Substitutions in a minibinder for Elongator complex protein 2

The starting design is a 77-residue minibinder modelled against Elongator complex protein 2 from Anisakis simplex, or possibly one domain of it.

Target: MKASSKTDGVHSRIIWTCSWSSDDRYFATGARDKKVALWSVAANDNEEKSTHVQIALQSKRSESVTAIAFCPCLLNQSYVLAIGLENGQIELVAWNPSIGTATDLSLLASLDGCRAHSQTIARLRFRPKPGKWMSVCESEKSTNENIYELASVANDNAVKVHRIHLLN

Starting design: GEEDYIEYALLDANGNELQPRKRQPYDPNDKVVTFVAQLPEDYDLSNDSDYVAVELKRYDGKSKEEEEEYIFVFIDN

Predicted structure:
Amino acid sequence: MKASSKTDGVHSRIIWTCSWSSDDRYFATGARDKKVALWSVAANDNEEKSTHVQIALQSKRSESVTAIAFCPCLLNQSYVLAIGLENGQIELVAWNPSIGTATDLSLLASLDGCRAHSQTIARLRFRPKPGKWMSVCESEKSTNENIYELASVANDNAVKVHRIHLLN
Amino acid sequence: GEEDYIEYALLDANGNELQPRKRQPYDPNDKVVTFVAQLPEDYDLSNDSDYVAVELKRYDGKSKEEEEEYIFVFIDN
Repeated sequence: MKASSKTDGVHSRIIWTCSWSSDDRYFATGARDKKVALWSVAANDNEEKSTHVQIALQSKRSESVTAIAFCPCLLNQSYVLAIGLENGQIELVAWNPSIGTATDLSLLASLDGCRAHSQTIARLRFRPKPGKWMSVCESEKSTNENIYELASVANDNAVKVHRIHLLN
Repeated sequence: GEEDYIEYALLDANGNELQPRKRQPYDPNDKVVTFVAQLPEDYDLSNDSDYVAVELKRYDGKSKEEEEEYIFVFIDN
């Protein structure tokens, strides 16, 4: 079952980008209406393989959303997403659907200016696992869950790889 | 101090370097470290056939030994 009938009306513009969580429980959509929508696939646990898609969150961003990626790893039970914007900014956000529907995306990091791009973000990719660089040294937590590497490509013809150390 | 460094390259679908490899030192204590490469001028990101991957190799600054290697691929499939 596809989710097409439930996605109508959430975005006022054509959906530009989407990404699935690695556990297949959620997907994210982004559009020129400056919204990120998170969708729950509620039928994963019923006795039949029918699927129902329900809106789990709508979050307004500062600009049109041109790229989205789910991180394959959780951060303290939260999903982590990268959001690429039309002005070249990149946001890293956390989302915990277990805390309830009133909780918006929590900003973890924002890349802008010289750390980001000067034009539209076209593509985003997380490294499959958190990095092992010096972020696992003694000044870090004993777990390696807080270091992420994100590659971005934009219409400014730049390819950037960002190593981001998220604080707990 | 400790000057670990990164070597990086942009690769096409056949693994050819799209530009000469670059080396960049980095401070492992920085919370955000960014490495930058430039796509060729004739690449069109709206064109799904224009493949690019980024290969990174991280080296220990003291031993000069390669510690990690990974590749980001920007084609959806």

The binder's third strand pairs backbone to backbone with the target strand containing V159, V161 and R163. Beside it, binder F72 and F74 lie against the target surface around R125 and A151, and several side chains gather on target W133. Here, residues numbered above 100 always belong to the target, and the rest to the binder.

All structures and effects on binding are a prediction model's estimates, not measurements. Each mutant is built on and compared with the template, the best design so far.

1. Q: Does P28→S/K31→E help or hurt predicted binding? A: Neither. Loop residue 28 gives up packing on target M134 and moves its backbone hydrogen bond from R163 to H165. E31 keeps its backbone bond to H165 but leaves L167. Gains near the binder's C-terminus may offset lost packing on W133. The starting design remains the template.

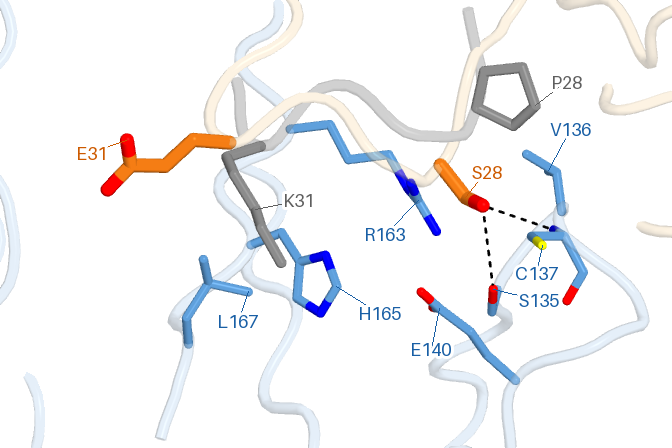
P28→S/K31→E near target R163, H165 and L167, with old side chains gray, new ones orange and target residues blue. Dashes in these pictures mark polar contacts in a single prediction; the description keeps to bonds found in a majority of the models.

2. Q: Is the Q38→I/E68→Q mutant predicted to be a stronger binder? A: No, far weaker. In the template, Q38 hydrogen-bonds to the backbone of target D156 and N157, and loop residue E68 forms a salt bridge with R127. Isoleucine has no polar side chain and glutamine no charge, so either could be responsible. The mutant cannot be placed reliably.

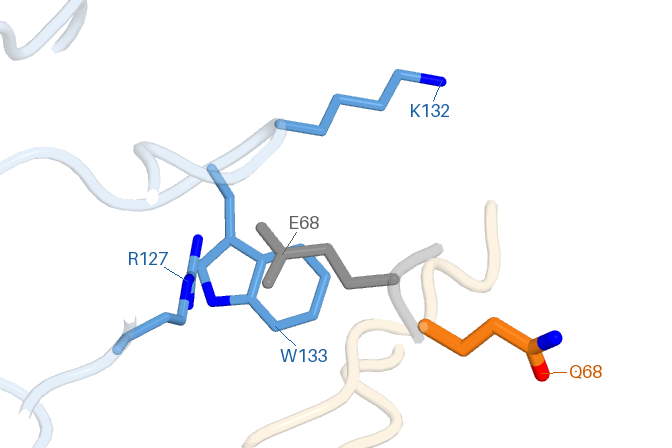
E68→Q beside target R127, K132 and W133.

3. Q: With Q38→K/E68→L, does the modelled binder become less sticky toward the target? A: Yes, less sticky. Lysine replaces the hydrogen-bonding amide at the end of strand 3, and leucine offers target R127 no counter-charge. Both are plausible costs, but the pose is too uncertain to show new contacts.

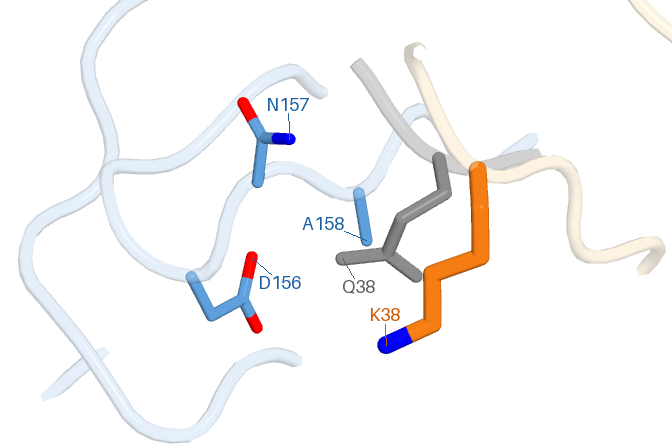
Q38→K beside target D156, N157 and A158.

4. Q: Would P28→G/V33→Q likely compromise the binder's hold? A: Yes, the predicted hold weakens. P28 and V33 both make backbone bonds to target R163 in the template. Glycine may loosen the loop, and glutamine favors strands less than valine does, though without a trustworthy pose these are guesses.

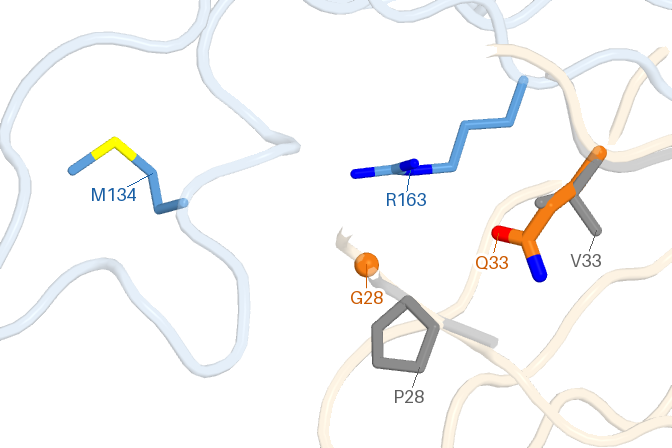
P28→G/V33→Q near target M134 and R163.

5. Q: Should I expect T34→D/R58→F to leave binding intact, or change it? A: Expect a change for the worse. T34 rests on target K160 and hydrogen-bonds to H162, while R58, on strand 4, lies against W133. Aspartate is a poor strand former and might disturb the pairing. However, no dependable pose emerges, and neither substitution is tested alone.

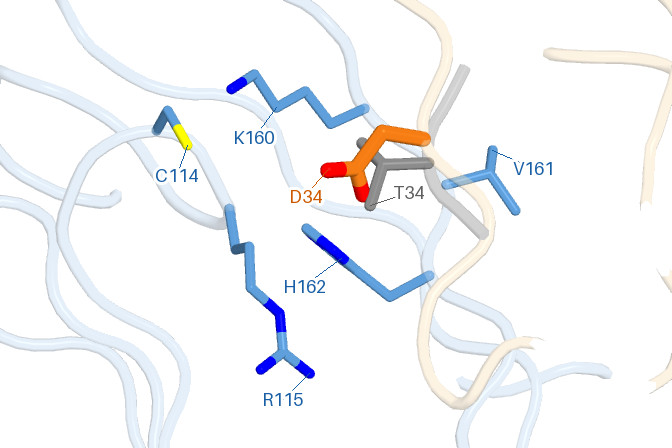
T34→D beside target K160, V161 and H162.

6. Q: Would V32→L/F35→L hurt how this binder sticks? A: No, it is predicted to help. On strand 3, L32 still packs against target L111 and R115 but loses I164. L35 keeps its backbone bond and packing with V161 but leaves W133. Binder I75 gains a backbone bond to R125. Both positions stay hydrophobic, yet the contacts do not clearly explain the gain. This mutant becomes the template.

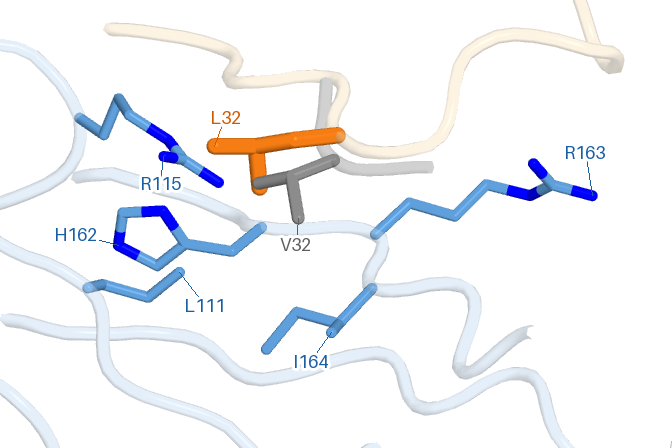
V32→L beside target L111, R115 and I164.

7. Q: Does P28→N/E68→R help or hurt predicted binding? A: It hurts badly. N28 loses the backbone bond to target R163. R68 puts a positive charge where an acid paired with R127, and finds no stable partner. Binder E69 takes over the salt bridge, but L45 loses its contacts with R123 and V153. Charge repulsion is a plausible contributor.

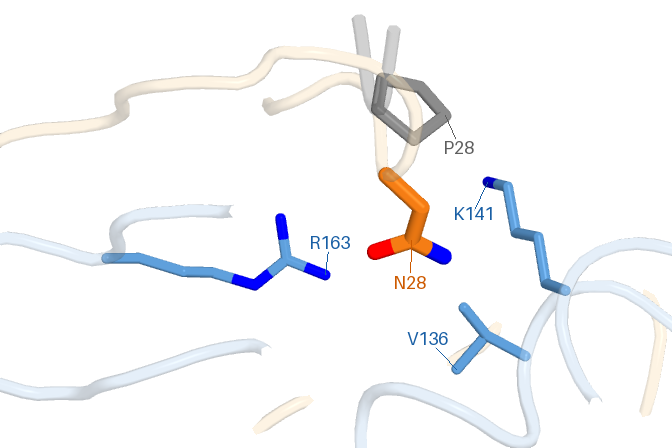
P28→N near target V136, K141 and R163.

8. Q: Is the R58→Y mutant predicted to be a stronger binder? A: Yes, stronger. In this template R58 forms a salt bridge with target E149, but sits close to the positive R127 and R163. Tyrosine hydrogen-bonds to R127 and E149 and lays its ring on W133. It probably helps by relieving repulsion while keeping a polar link. Y58 joins the template.

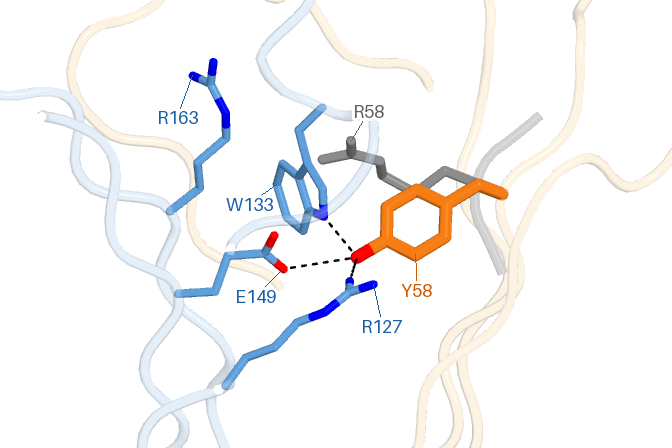
R58→Y among target R127, W133, E149 and R163.

9. Q: With Q38→W/Y58→M, does the modelled binder become less sticky? A: Yes, less sticky. W38 packs against target N157 and A158 in place of glutamine's hydrogen bonds. M58 still reaches W133 but lacks the hydroxyl that bonded to R127 and E149. At both sites, packing seems a poor replacement for polar contacts, though their shares cannot be separated.

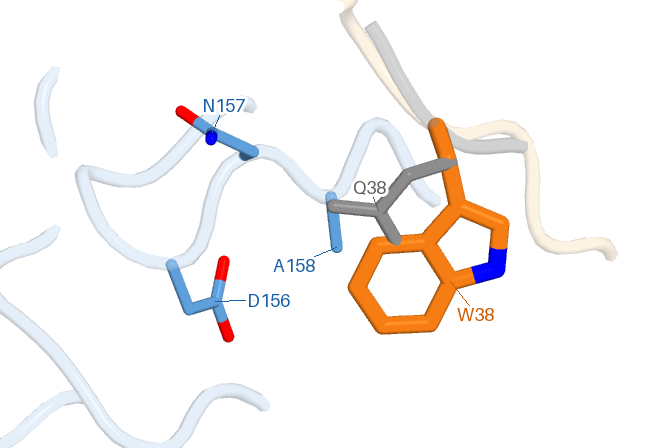
Q38→W beside target D156, N157 and A158.

10. Q: Would I6→L/E41→Y likely compromise the hold? A: Yes, severely, according to the prediction. On strand 1, L6 loses isoleucine's contact with target W133, while loop residue 41 only grazes N157 before and after. Binder V54 and L56 also lose their packing on V159 and V161. These losses only partly explain so large a drop.

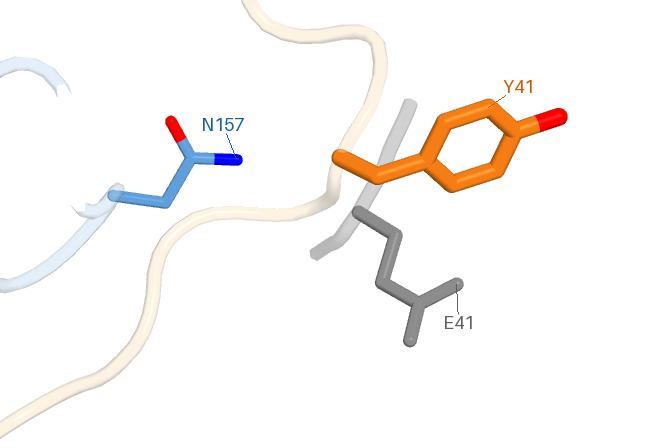
E41→Y near target N157.

11. Q: Should I expect P28→S/E68→D to leave binding intact, or change it? A: Expect it to stay intact. S28 trades proline's packing on target S135 and V136 for a backbone bond to R163. The shorter D68 keeps both the salt bridge with R127 and the bond to the K132 backbone, which may explain the tolerance. The template is unchanged.

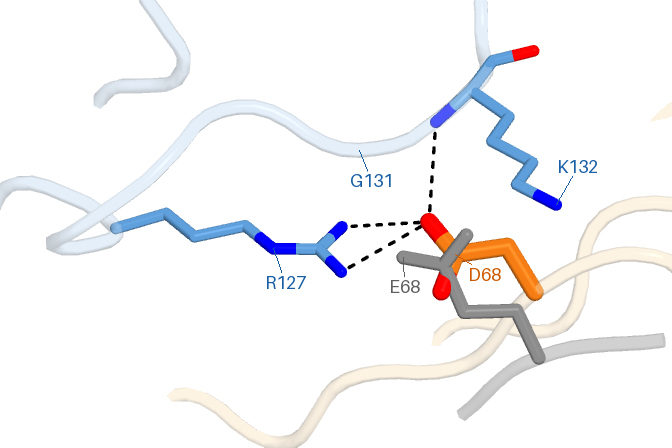
E68→D beside target R127, G131 and K132.

12. Q: Would N29→D/F72→Y hurt how this binder sticks? A: Yes, it is predicted to hurt. Loop residue 29 has little contact either way. F72, on strand 5, packs broadly against target R125, F126, R127, E149, L150, A151 and V161, whereas Y72 only brushes R125 as the pose shifts. The added hydroxyl may not fit there, leaving that patch less well covered.

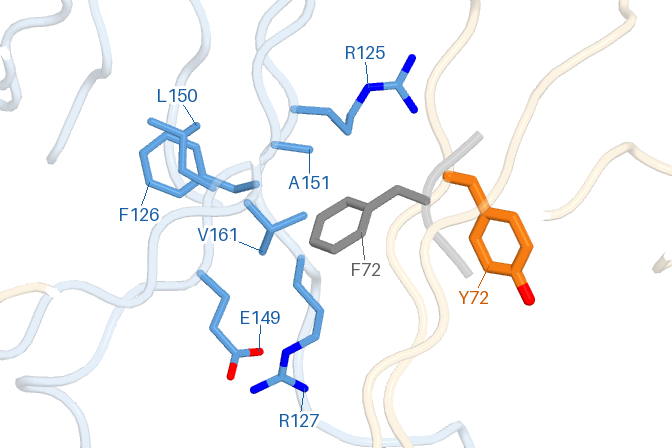
F72→Y at the target patch including R125, R127, A151 and V161.

13. Q: Does P40→A/Y58→M help or hurt predicted binding? A: It hurts greatly. A40 loses proline's backbone bond to target N157, perhaps because the loop is less constrained. M58 again keeps W133 but loses the hydrogen bonds to R127 and E149, although binder Y70 picks up E149. Both methionine mutants rank lower, but each carries a second substitution.

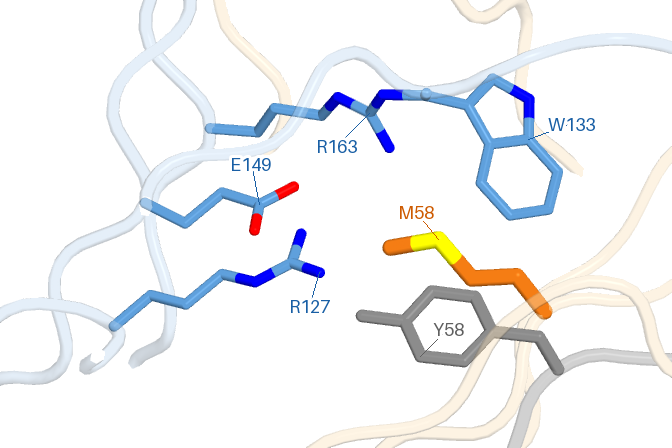
Y58→M among target R127, W133, E149 and R163.

14. Q: Is the K31→E mutant predicted to be a stronger binder? A: No, it should bind about as well. The pose shifts, but residue 31 keeps its backbone bond to target H165 and its packing on L167. Neither contact needs a particular charge, which may be why the reversal matters little. The template keeps K31.

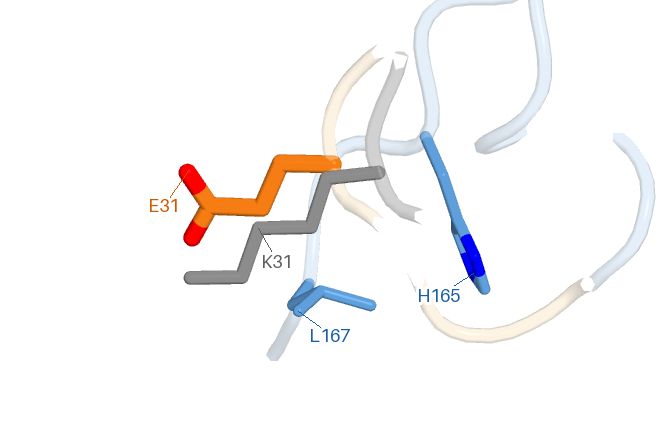
K31→E beside target H165 and L167.

15. Q: With L35→A, does the modelled binder become less sticky? A: Yes, much less. The backbone bond to target V161 survives, but alanine is too short to pack against it. Binder Y26, P28 and T34 lose contacts too. This single substitution suggests that strand pairing needs hydrophobic bulk at this position.

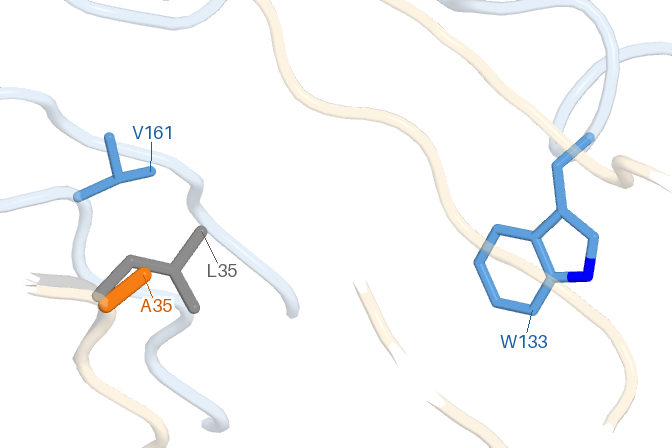
L35→A near target W133 and V161.

16. Q: Would K31→E/E68→D likely compromise the hold? A: Unlikely; the predicted hold tightens. E31 keeps its contacts with target H165 and L167. D68 retains the R127 salt bridge, but leaves G131 and K132 and approaches the like-charged E149. The contacts do not explain the improvement, and earlier mutants containing either substitution ranked level. Both enter the template.

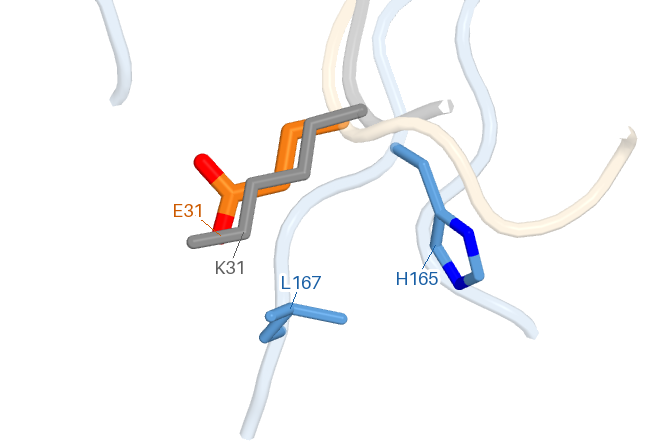
K31→E next to target H165 and L167.

17. Q: Should I expect F72→Y/V73→I to leave binding intact, or change it? A: Expect a change for the better. The pose shifts, and Y72 leaves the patch phenylalanine covered, just grazing target P128. Residue 73, which scarcely reached R125 as valine, now packs against R125, R127 and E149. Binder E41 and Y43 gain backbone bonds to N157, while D68 loses its salt bridge. Unlike in mutant 12, a neighbor takes over part of the vacated patch, which may explain the difference. Both substitutions enter the template.

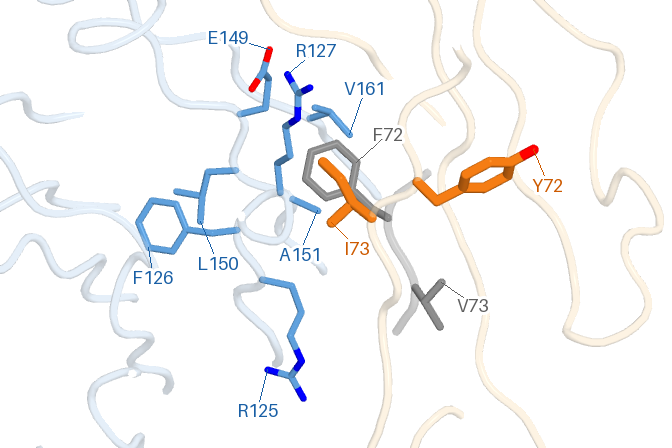
F72→Y/V73→I near target R125, R127, E149 and A151.

18. Q: Would F74→M hurt how this binder sticks? A: No, little effect is predicted. In this template F74 only skims target R125, and methionine does the same, so the position now seems peripheral. The template keeps F74.

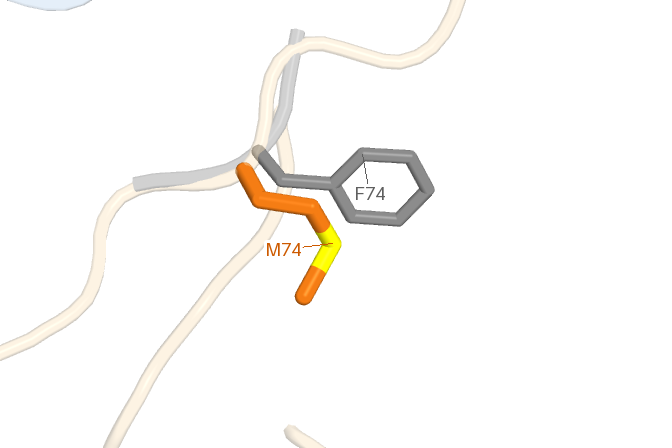
F74→M, with no target residue close enough to be drawn.

The best design overall is mutant 17, carrying K31→E/V32→L/F35→L/R58→Y/E68→D/F72→Y/V73→I. It is predicted to bind far better than the starting design, with a confidently modelled interface.

Final design: GEEDYIEYALLDANGNELQPRKRQPYDPNDELVTLVAQLPEDYDLSNDSDYVAVELKYYDGKSKEEEDEYIYIFIDN

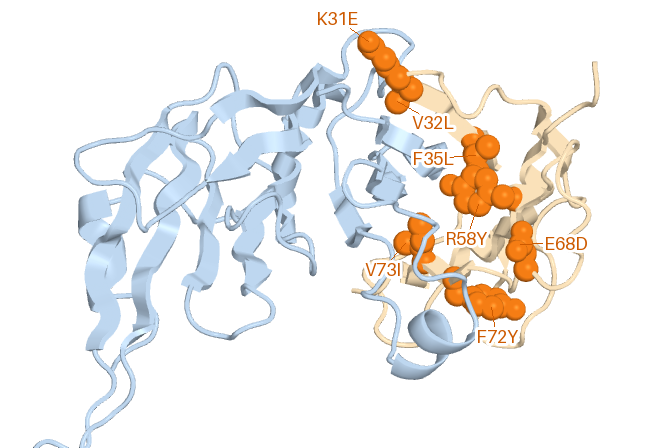
The final complex, with the target pale blue, the binder pale orange and side chains that differ from the start as orange spheres.

For this target, the predictions favor a binder that pairs along its strand, with backbone bonds from positions 31, 33, 35, 37 and 39 to H165, R163, V161, V159 and N157. They favor hydrophobic side chains alongside: leucine at 32 against L111 and R115, and leucine at 35 against V161. Tyrosine at 58 supplies an uncharged hydrogen-bonding partner for E149. Strand 5 should cover the surface around R123, R125, R127 and A151 with hydrophobic residues, finally I71, I73 and I75.

The predictions also favor keeping Q38 and P40 by the target's D156 and N157, and an acid at 68, though that evidence comes from paired substitutions and the salt bridge from 68 is absent in the final pose. Position 31 tolerates either charge, and 74 accepts methionine once it is peripheral. They argue against shrinking 35 to alanine, placing positive charge near R127 and R163, giving up hydrogen bonds at 38 or 58 for packing alone, and vacating the patch under F72 without another side chain to cover it.